# Reading a nanobody interface on a DUF559 protein

The starting design is a nanobody modelled against a largely helical face of a DUF559 domain-containing protein from Enterovirga sp. DB1703.

Target: MTRHEVKVWNWIREVLVPLGFHFRRQVPIGRYVVDFACLKQRLIVELDGEQHGRDPAIEAADRERDRLLSREGYQVLRFTNQDVDRRKIVVLDTILAALRGEWSARNPASPDVRSPYNRAN

Starting nanobody: QVQLQESGGGLVQAGGSLRLSCAGSGRTLSTYFIAWFRQAPGKEREFVSSISPFLGTTVYRDSVKGRFTIARDNAANAVYLQMNSLKPEDTAVYYCAASSDDPGYDYWGQGTQVTVSS

Modelled complex:
Amino acid sequence: MTRHEVKVWNWIREVLVPLGFHFRRQVPIGRYVVDFACLKQRLIVELDGEQHGRDPAIEAADRERDRLLSREGYQVLRFTNQDVDRRKIVVLDTILAALRGEWSARNPASPDVRSPYNRAN
Amino acid sequence: QVQLQESGGGLVQAGGSLRLSCAGSGRTLSTYFIAWFRQAPGKEREFVSSISPFLGTTVYRDSVKGRFTIARDNAANAVYLQMNSLKPEDTAVYYCAASSDDPGYDYWGQGTQVTVSS
């Protein structure tokens, strides 16, 4: 696992798992292996490196992957390594809202989480 | 570092209500995940309810859904647990706990006793 995947796993395990949510790492779903999944709530969490956001072929493959996972009933949250480094509380708050069915990037009624809290900045 | 103080516990008849308070000092609670846990004698500590810092997302243990309500009041630097329709099985010491960016619930209050009589 990358440094950022280790961070996010520790946050999930220490903050969200005690609330009753069961996450797994490196989860096979269909033909894909996803970074983190909460299978009961059908939520996938992915950490994307900088090359994923900058390569059109990787972006197209990501869109097709997300489409197939969505057809299986999964919501996919994607965070950059920069999100993990700079916006830790926002990442966890967004994951929790999605677990509760209260947030979606594609749902206009979802709360706006783009107003980050910066504890140290 | 944040310090937490619970209050509002006491003796109440079944069907009654109590409001627990988790007051923060040293730091504002506005950026913390706040959770209530409870522990009855001879039992393991169990999760009750939580509220997230930015979105205010609430989570409830199934056995308290519809009876308990968690709310955050940033102006008072406090989180409240309104407990309605109390049952004898809700009898426990209730703890509030806080987690920030760093993993884990590292900050705990001393606990407040809730006793629900028949």

Numbering runs sequentially along each chain, with no antibody scheme. Structures and outcomes here all come from computation, and no affinity is measured.

The binder's CDR2 lies along the target helix spanning K88 to R100, hydrogen bonding to D93 and R100. CDR3 meets the target's W11 to L19 stretch, framework F47 rests on target L19, and F33 of CDR1 bridges the two regions. Each mutant is built on, and compared with, the best so far, the working design.

## 1. P53T/T58L/S99N

In CDR2, P53 rests on target I89 and T58 makes a backbone hydrogen bond to target R100; S99 in CDR3 grazes target V15. Predicted binding goes down sharply. No reliable pose emerges. Losing the proline may loosen CDR2, but the edits cannot be separated.

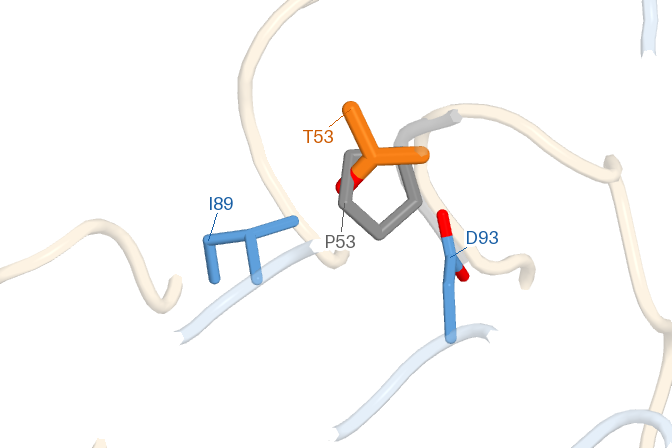
P53T near target I89 and D93, with the old side chain gray, the new one orange and target residues blue. Each close-up shows one of several predicted models, with close polar atoms joined by dashes; the text counts only contacts that most of the models share.

## 2. T31F/L55T

T31 in CDR1 brushes target I89, while L55 in CDR2 lies against target D93 and bonds to it through the backbone. If the binder takes on these edits, its predicted engagement is badly impaired. F31 reaches target P116, and T55 adds a hydrogen bond to D93 and contact with target A97. Binder F33 gains target I89, but Y105 loses target P18. The added contacts do not explain so large a drop.

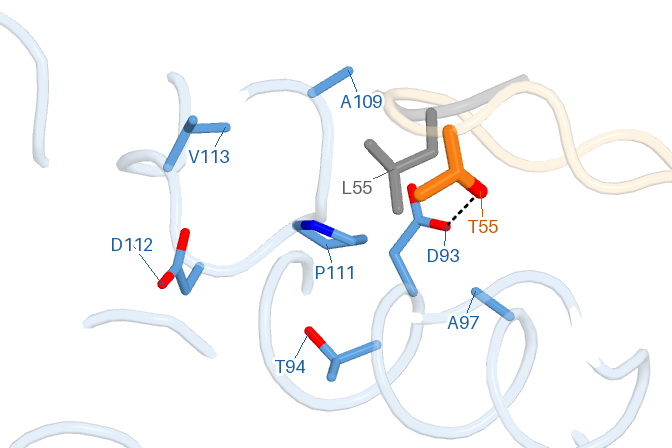
L55T near target D93, T94 and A97.

## 3. P53N/F54N

Both CDR2 residues lean on target I89, and F54 also covers target V90 and makes a backbone bond to D93. With both asparagines in place, the binder is predicted to fall far short of the working design. Its placement becomes uncertain, probably because polar amides cover this hydrophobic patch poorly.

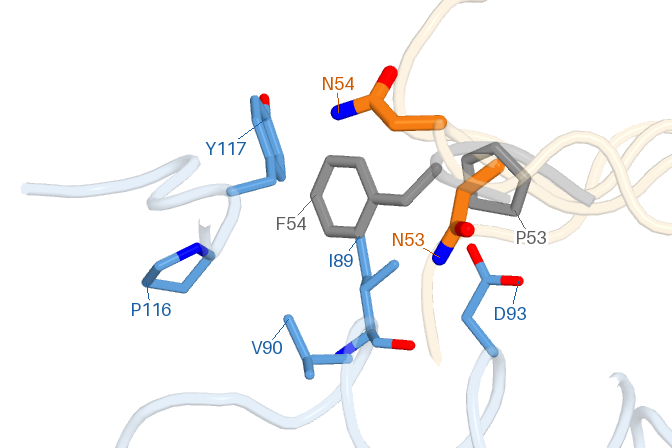
P53N/F54N overlaid on the earlier pose, near target I89, V90 and D93.

## 4. G104D

G104 in CDR3 only skims target E14 and V15. On this prediction, G104D would make binding much weaker. The model finds no dependable pose. Aspartate could be repelled by E14, and the loop may need a backbone shape that glycine adopts more easily.

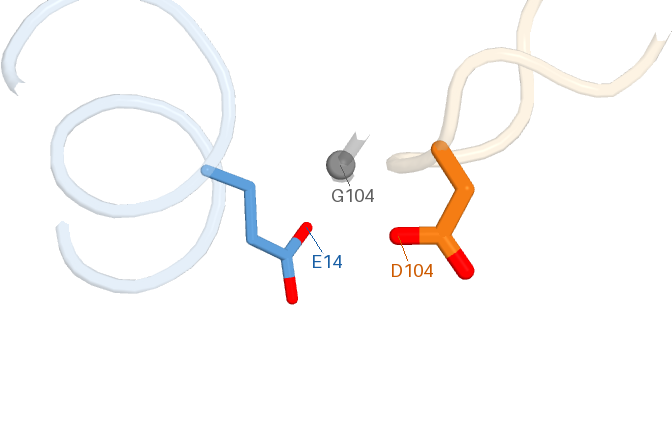
G104D near target E14.

## 5. V59S/D101N

V59 in CDR2 nestles against target F21, L96 and R100; D101 in CDR3 grazes target K88 and I89. With these edits in place, predicted binding falls. S59 loses F21 and scarcely reaches the other two, while N101 stays peripheral. Binder F33 gains target I89, but S50 and Y105 lose target L19 and P18, respectively. Lost hydrophobic packing is a plausible cause, though the missing charge may contribute.

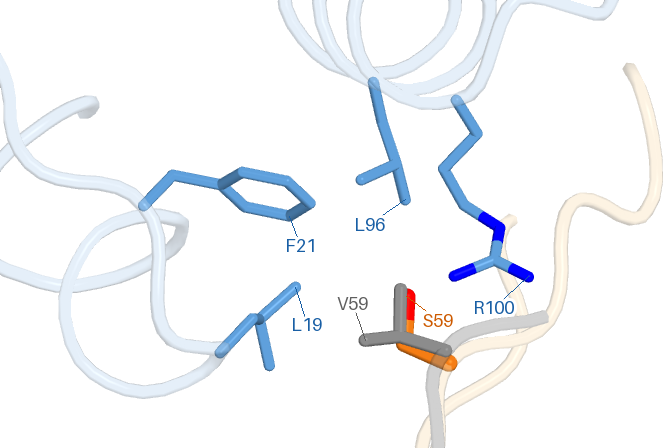
V59S near target L19, F21, L96 and R100.

## 6. S50Q/V59P/Y105H

In CDR2, S50 touches target L19 and V59 meets target F21, L96 and R100. Y105 in CDR3 covers target V15, P18 and L19 and bonds to the V15 backbone. Computed binding goes down steeply, with no trustworthy pose. Proline may distort the strand and histidine offers less hydrophobic surface, but no single edit can be blamed.

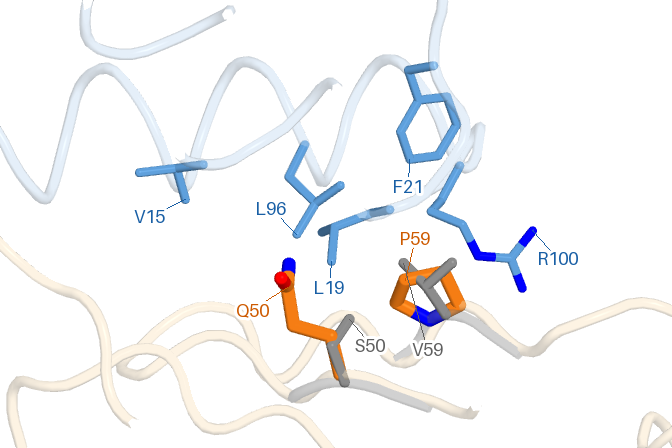
S50Q/V59P overlaid on the earlier pose, near target V15, L19, F21, L96 and R100.

## 7. S50Y/T58W/D102W

S50 sits against target L19, T58 bonds to target R100, and D102 in CDR3 has no stable partner. If the binder takes on all three aromatics, its modelled engagement is severely impaired. The pose is unresolved. Crowding near L19 is one possibility.

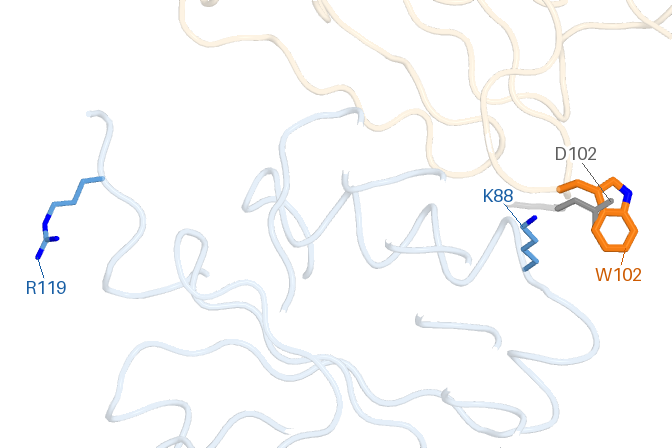
D102W near target K88 and R119.

## 8. S50D/L55A

S50 contacts target L19, and L55 holds target D93 through packing and a backbone bond. With this pair in place, the binder is expected to underperform the working design by far. No convincing complex forms in the model. A charge beside L19 could be costly, as could trimming the leucine.

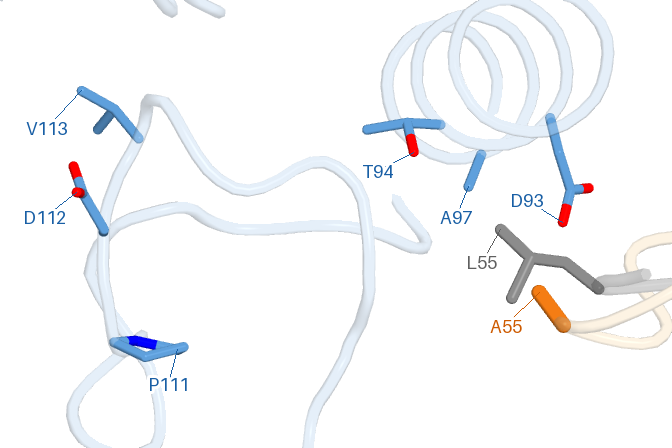
L55A near target D93, T94 and A97.

## 9. F33T

The binder's F33 lies among target V15, L92, D93 and L96. On this prediction, F33T would make binding far weaker. The pose is no longer well defined. Threonine is probably too short and polar to span the two helical regions.

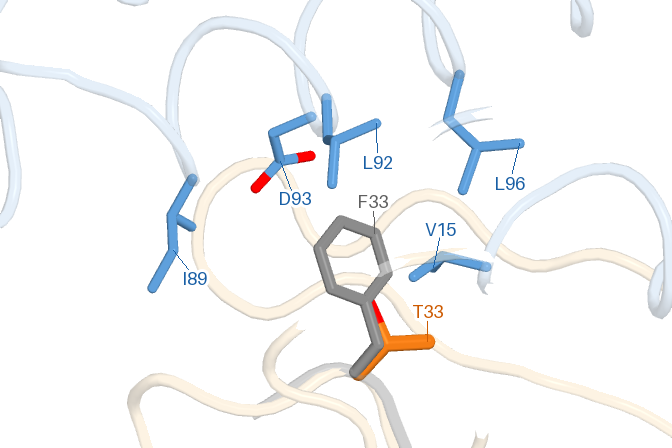
F33T overlaid on the earlier pose, near target V15, L92, D93 and L96.

## 10. P103M

P103 in CDR3 rests on target W11 and E14. With methionine in place, predicted binding falls a long way, and the binder has no clear placement. Methionine is also hydrophobic, so the proline's compact shape or its restraint on the loop may be what counts.

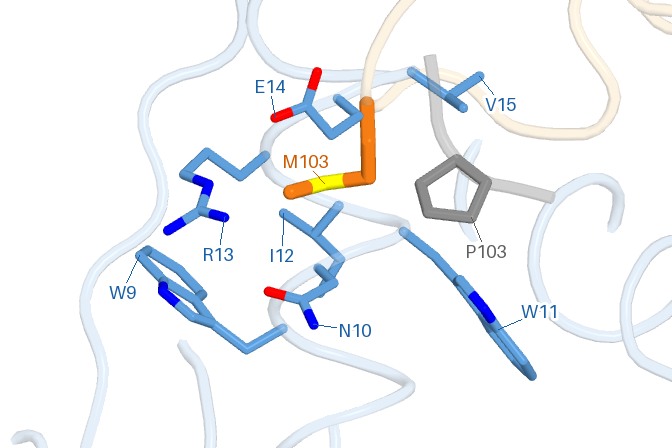
P103M overlaid on the earlier pose, near target W11, E14 and V15.

## 11. L55V/S99R

L55 packs against and bonds to target D93, while S99 just reaches target V15. Predicted binding goes down heavily, leaving no credible pose. Valine's branching may strain the CDR2 turn, or arginine may not fit beside V15.

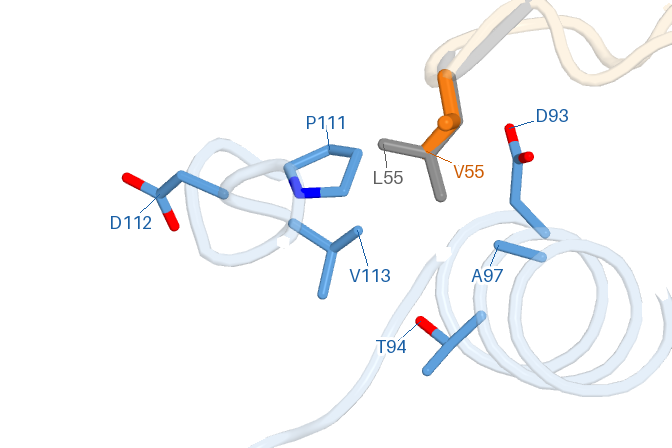
L55V overlaid on the earlier pose, near target D93, T94 and A97.

## 12. F33S

Here serine replaces the CDR1 ring that contacts target V15, L92, D93 and L96. If the binder takes on F33S, its computed engagement is greatly impaired. As with threonine, the model cannot settle on a pose, which suggests that this position needs hydrophobic bulk.

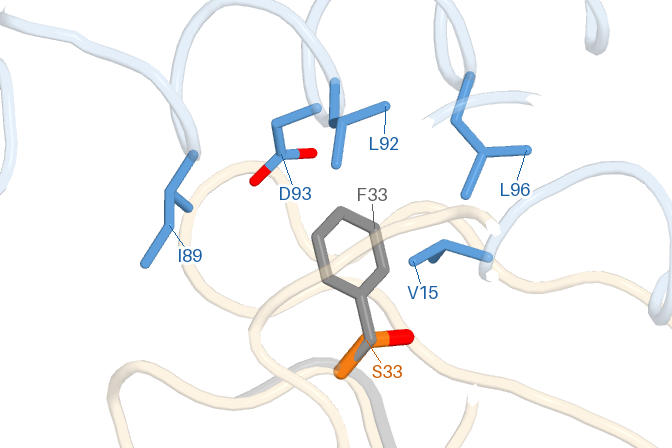
F33S overlaid on the earlier pose, near target V15, L92, D93 and L96.

## 13. T57V/D102Q

T57 in CDR2 lies on target L96, A97 and R100, whereas D102 makes no lasting contact. With these edits in place, the binder is predicted to outbind the working design, so both are carried forward. V57 keeps the same neighbours, and Q102 gains a backbone hydrogen bond with target K88. Swapping a hydroxyl for a methyl probably suits this nonpolar patch, but either edit could be responsible.

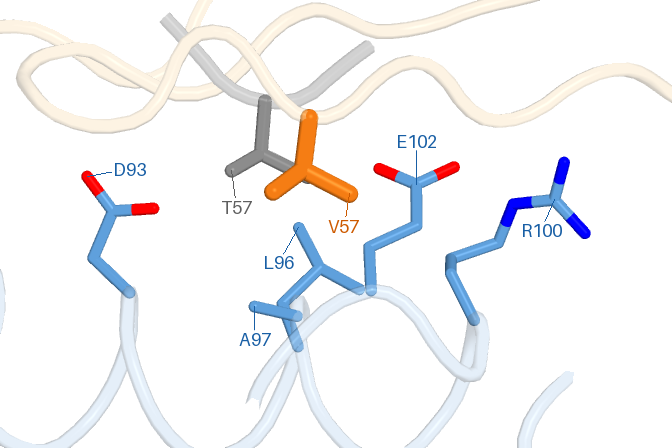
T57V near target L96, A97 and R100.

## 14. S100G

In the working design, S100 of CDR3 makes a backbone hydrogen bond to target K88. On this prediction, S100G would make binding stronger, and it is kept. G100 retains that bond, so the contacts do not explain the gain. Glycine may let the loop settle with less strain.

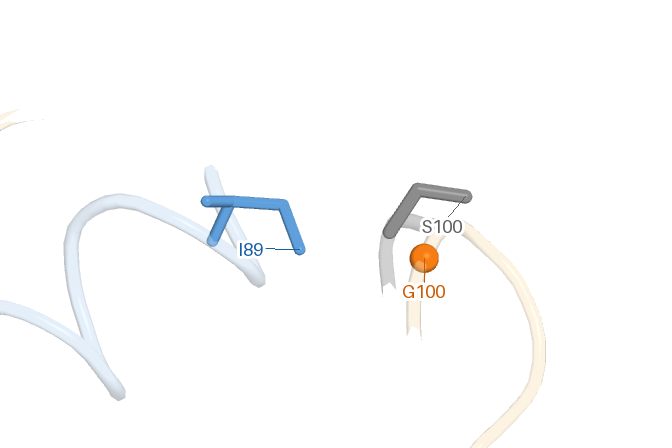
S100G near target I89.

## 15. L55G/D101N

L55 still lies against and bonds to target D93, and D101 now has a backbone bond to target K88. With these edits in place, modelled binding falls drastically, and the pose is unreliable. Glycine removes the leucine's packing, while asparagine removes a negative charge near the lysine; either might matter.

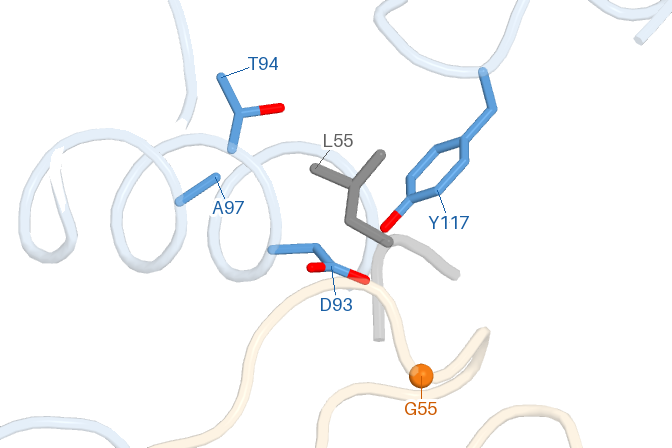
L55G overlaid on the earlier pose, near target D93, T94 and A97.

## 16. T31N/F54W/Y105W

T31 grazes target I89. F54 covers target I89 and V90 and bonds to D93, while Y105 covers target V15, P18 and L19 and bonds to the V15 backbone. Predicted binding goes up, and all three edits join the working design.

N31 remains marginal. W54 trades packing on I89 for D93, keeping V90 and its backbone bond. W105 keeps the tyrosine's contacts and adds a bond to the target's E14 backbone. Binder L55 gains target W103, while F33 and P103 lose target V15 and E14, respectively. The larger rings may fit these surfaces better, though no edit is isolated.

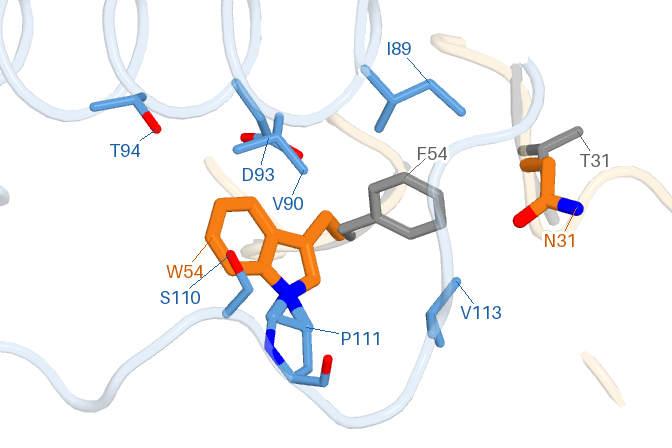
T31N/F54W near target I89, V90, D93 and T94.

## 17. S50G/D101N

S50 touches target L19, and D101 now only brushes target K88. If the binder takes on this pair, its predicted engagement is impaired, so the working design stands. G50 has no persistent contact, N101 grazes target K88 and I89, and binder F33 gains I89. A gap beside L19 may be the cost, although D101N also appears in two earlier losing mutants.

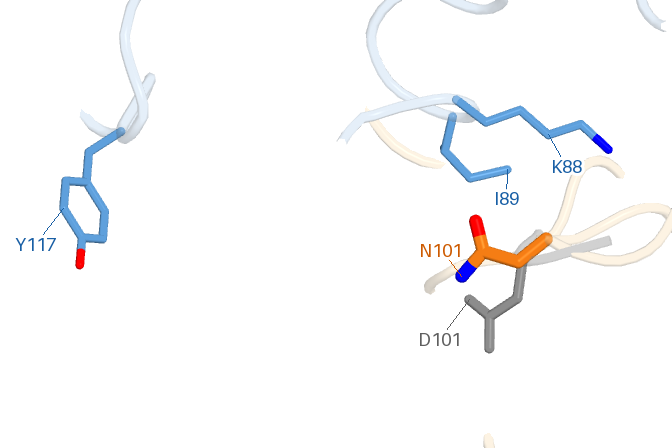
D101N near target K88, I89 and Y117.

## What this target wants

The best design is mutant 16, carrying T31N/F54W/T57V/S100G/D102Q/Y105W. It is predicted to bind far better than the start, with a confidently modelled interface.

Final nanobody: QVQLQESGGGLVQAGGSLRLSCAGSGRTLSNYFIAWFRQAPGKEREFVSSISPWLGVTVYRDSVKGRFTIARDNAANAVYLQMNSLKPEDTAVYYCAASGDQPGWDYWGQGTQVTVSS

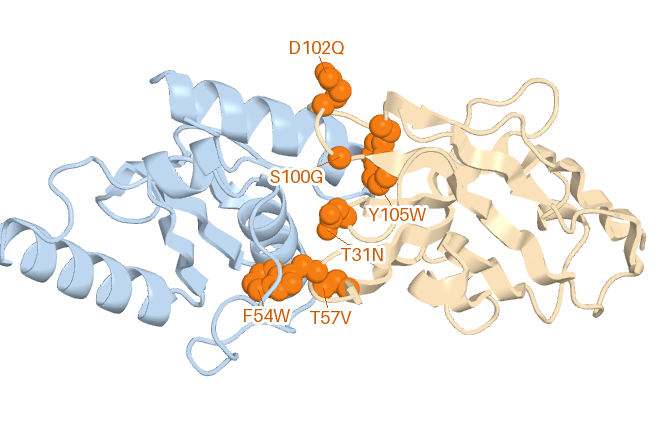
The final complex, with the target pale blue, the binder pale orange and side chains that differ from the start as orange spheres.

The predictions favor hydrophobic cover on both helical regions. On the binder, that means phenylalanine at 33 against target L92 and D93, and large aromatics at 54 over target V90 and at 105 over target V15, P18 and L19. Valines at 57 and 59 suit the patch around target L96, while F47 and a small serine at 50 meet target L19.

The modelled polar anchors mostly involve backbone. Binder S52, W54 and L55 bond to target D93, T58 to target R100, G100 and Q102 to target K88, and W105 to target E14 and V15. Position 100 does better as glycine than serine.

The clearest things to avoid are small polar residues at binder position 33, methionine for P103, and aspartate at 104 beside target E14. The predictions also favor leaving the binder's S50, P53, L55, T58, V59, S99 and D101 alone, though those changes appear only in combination with others.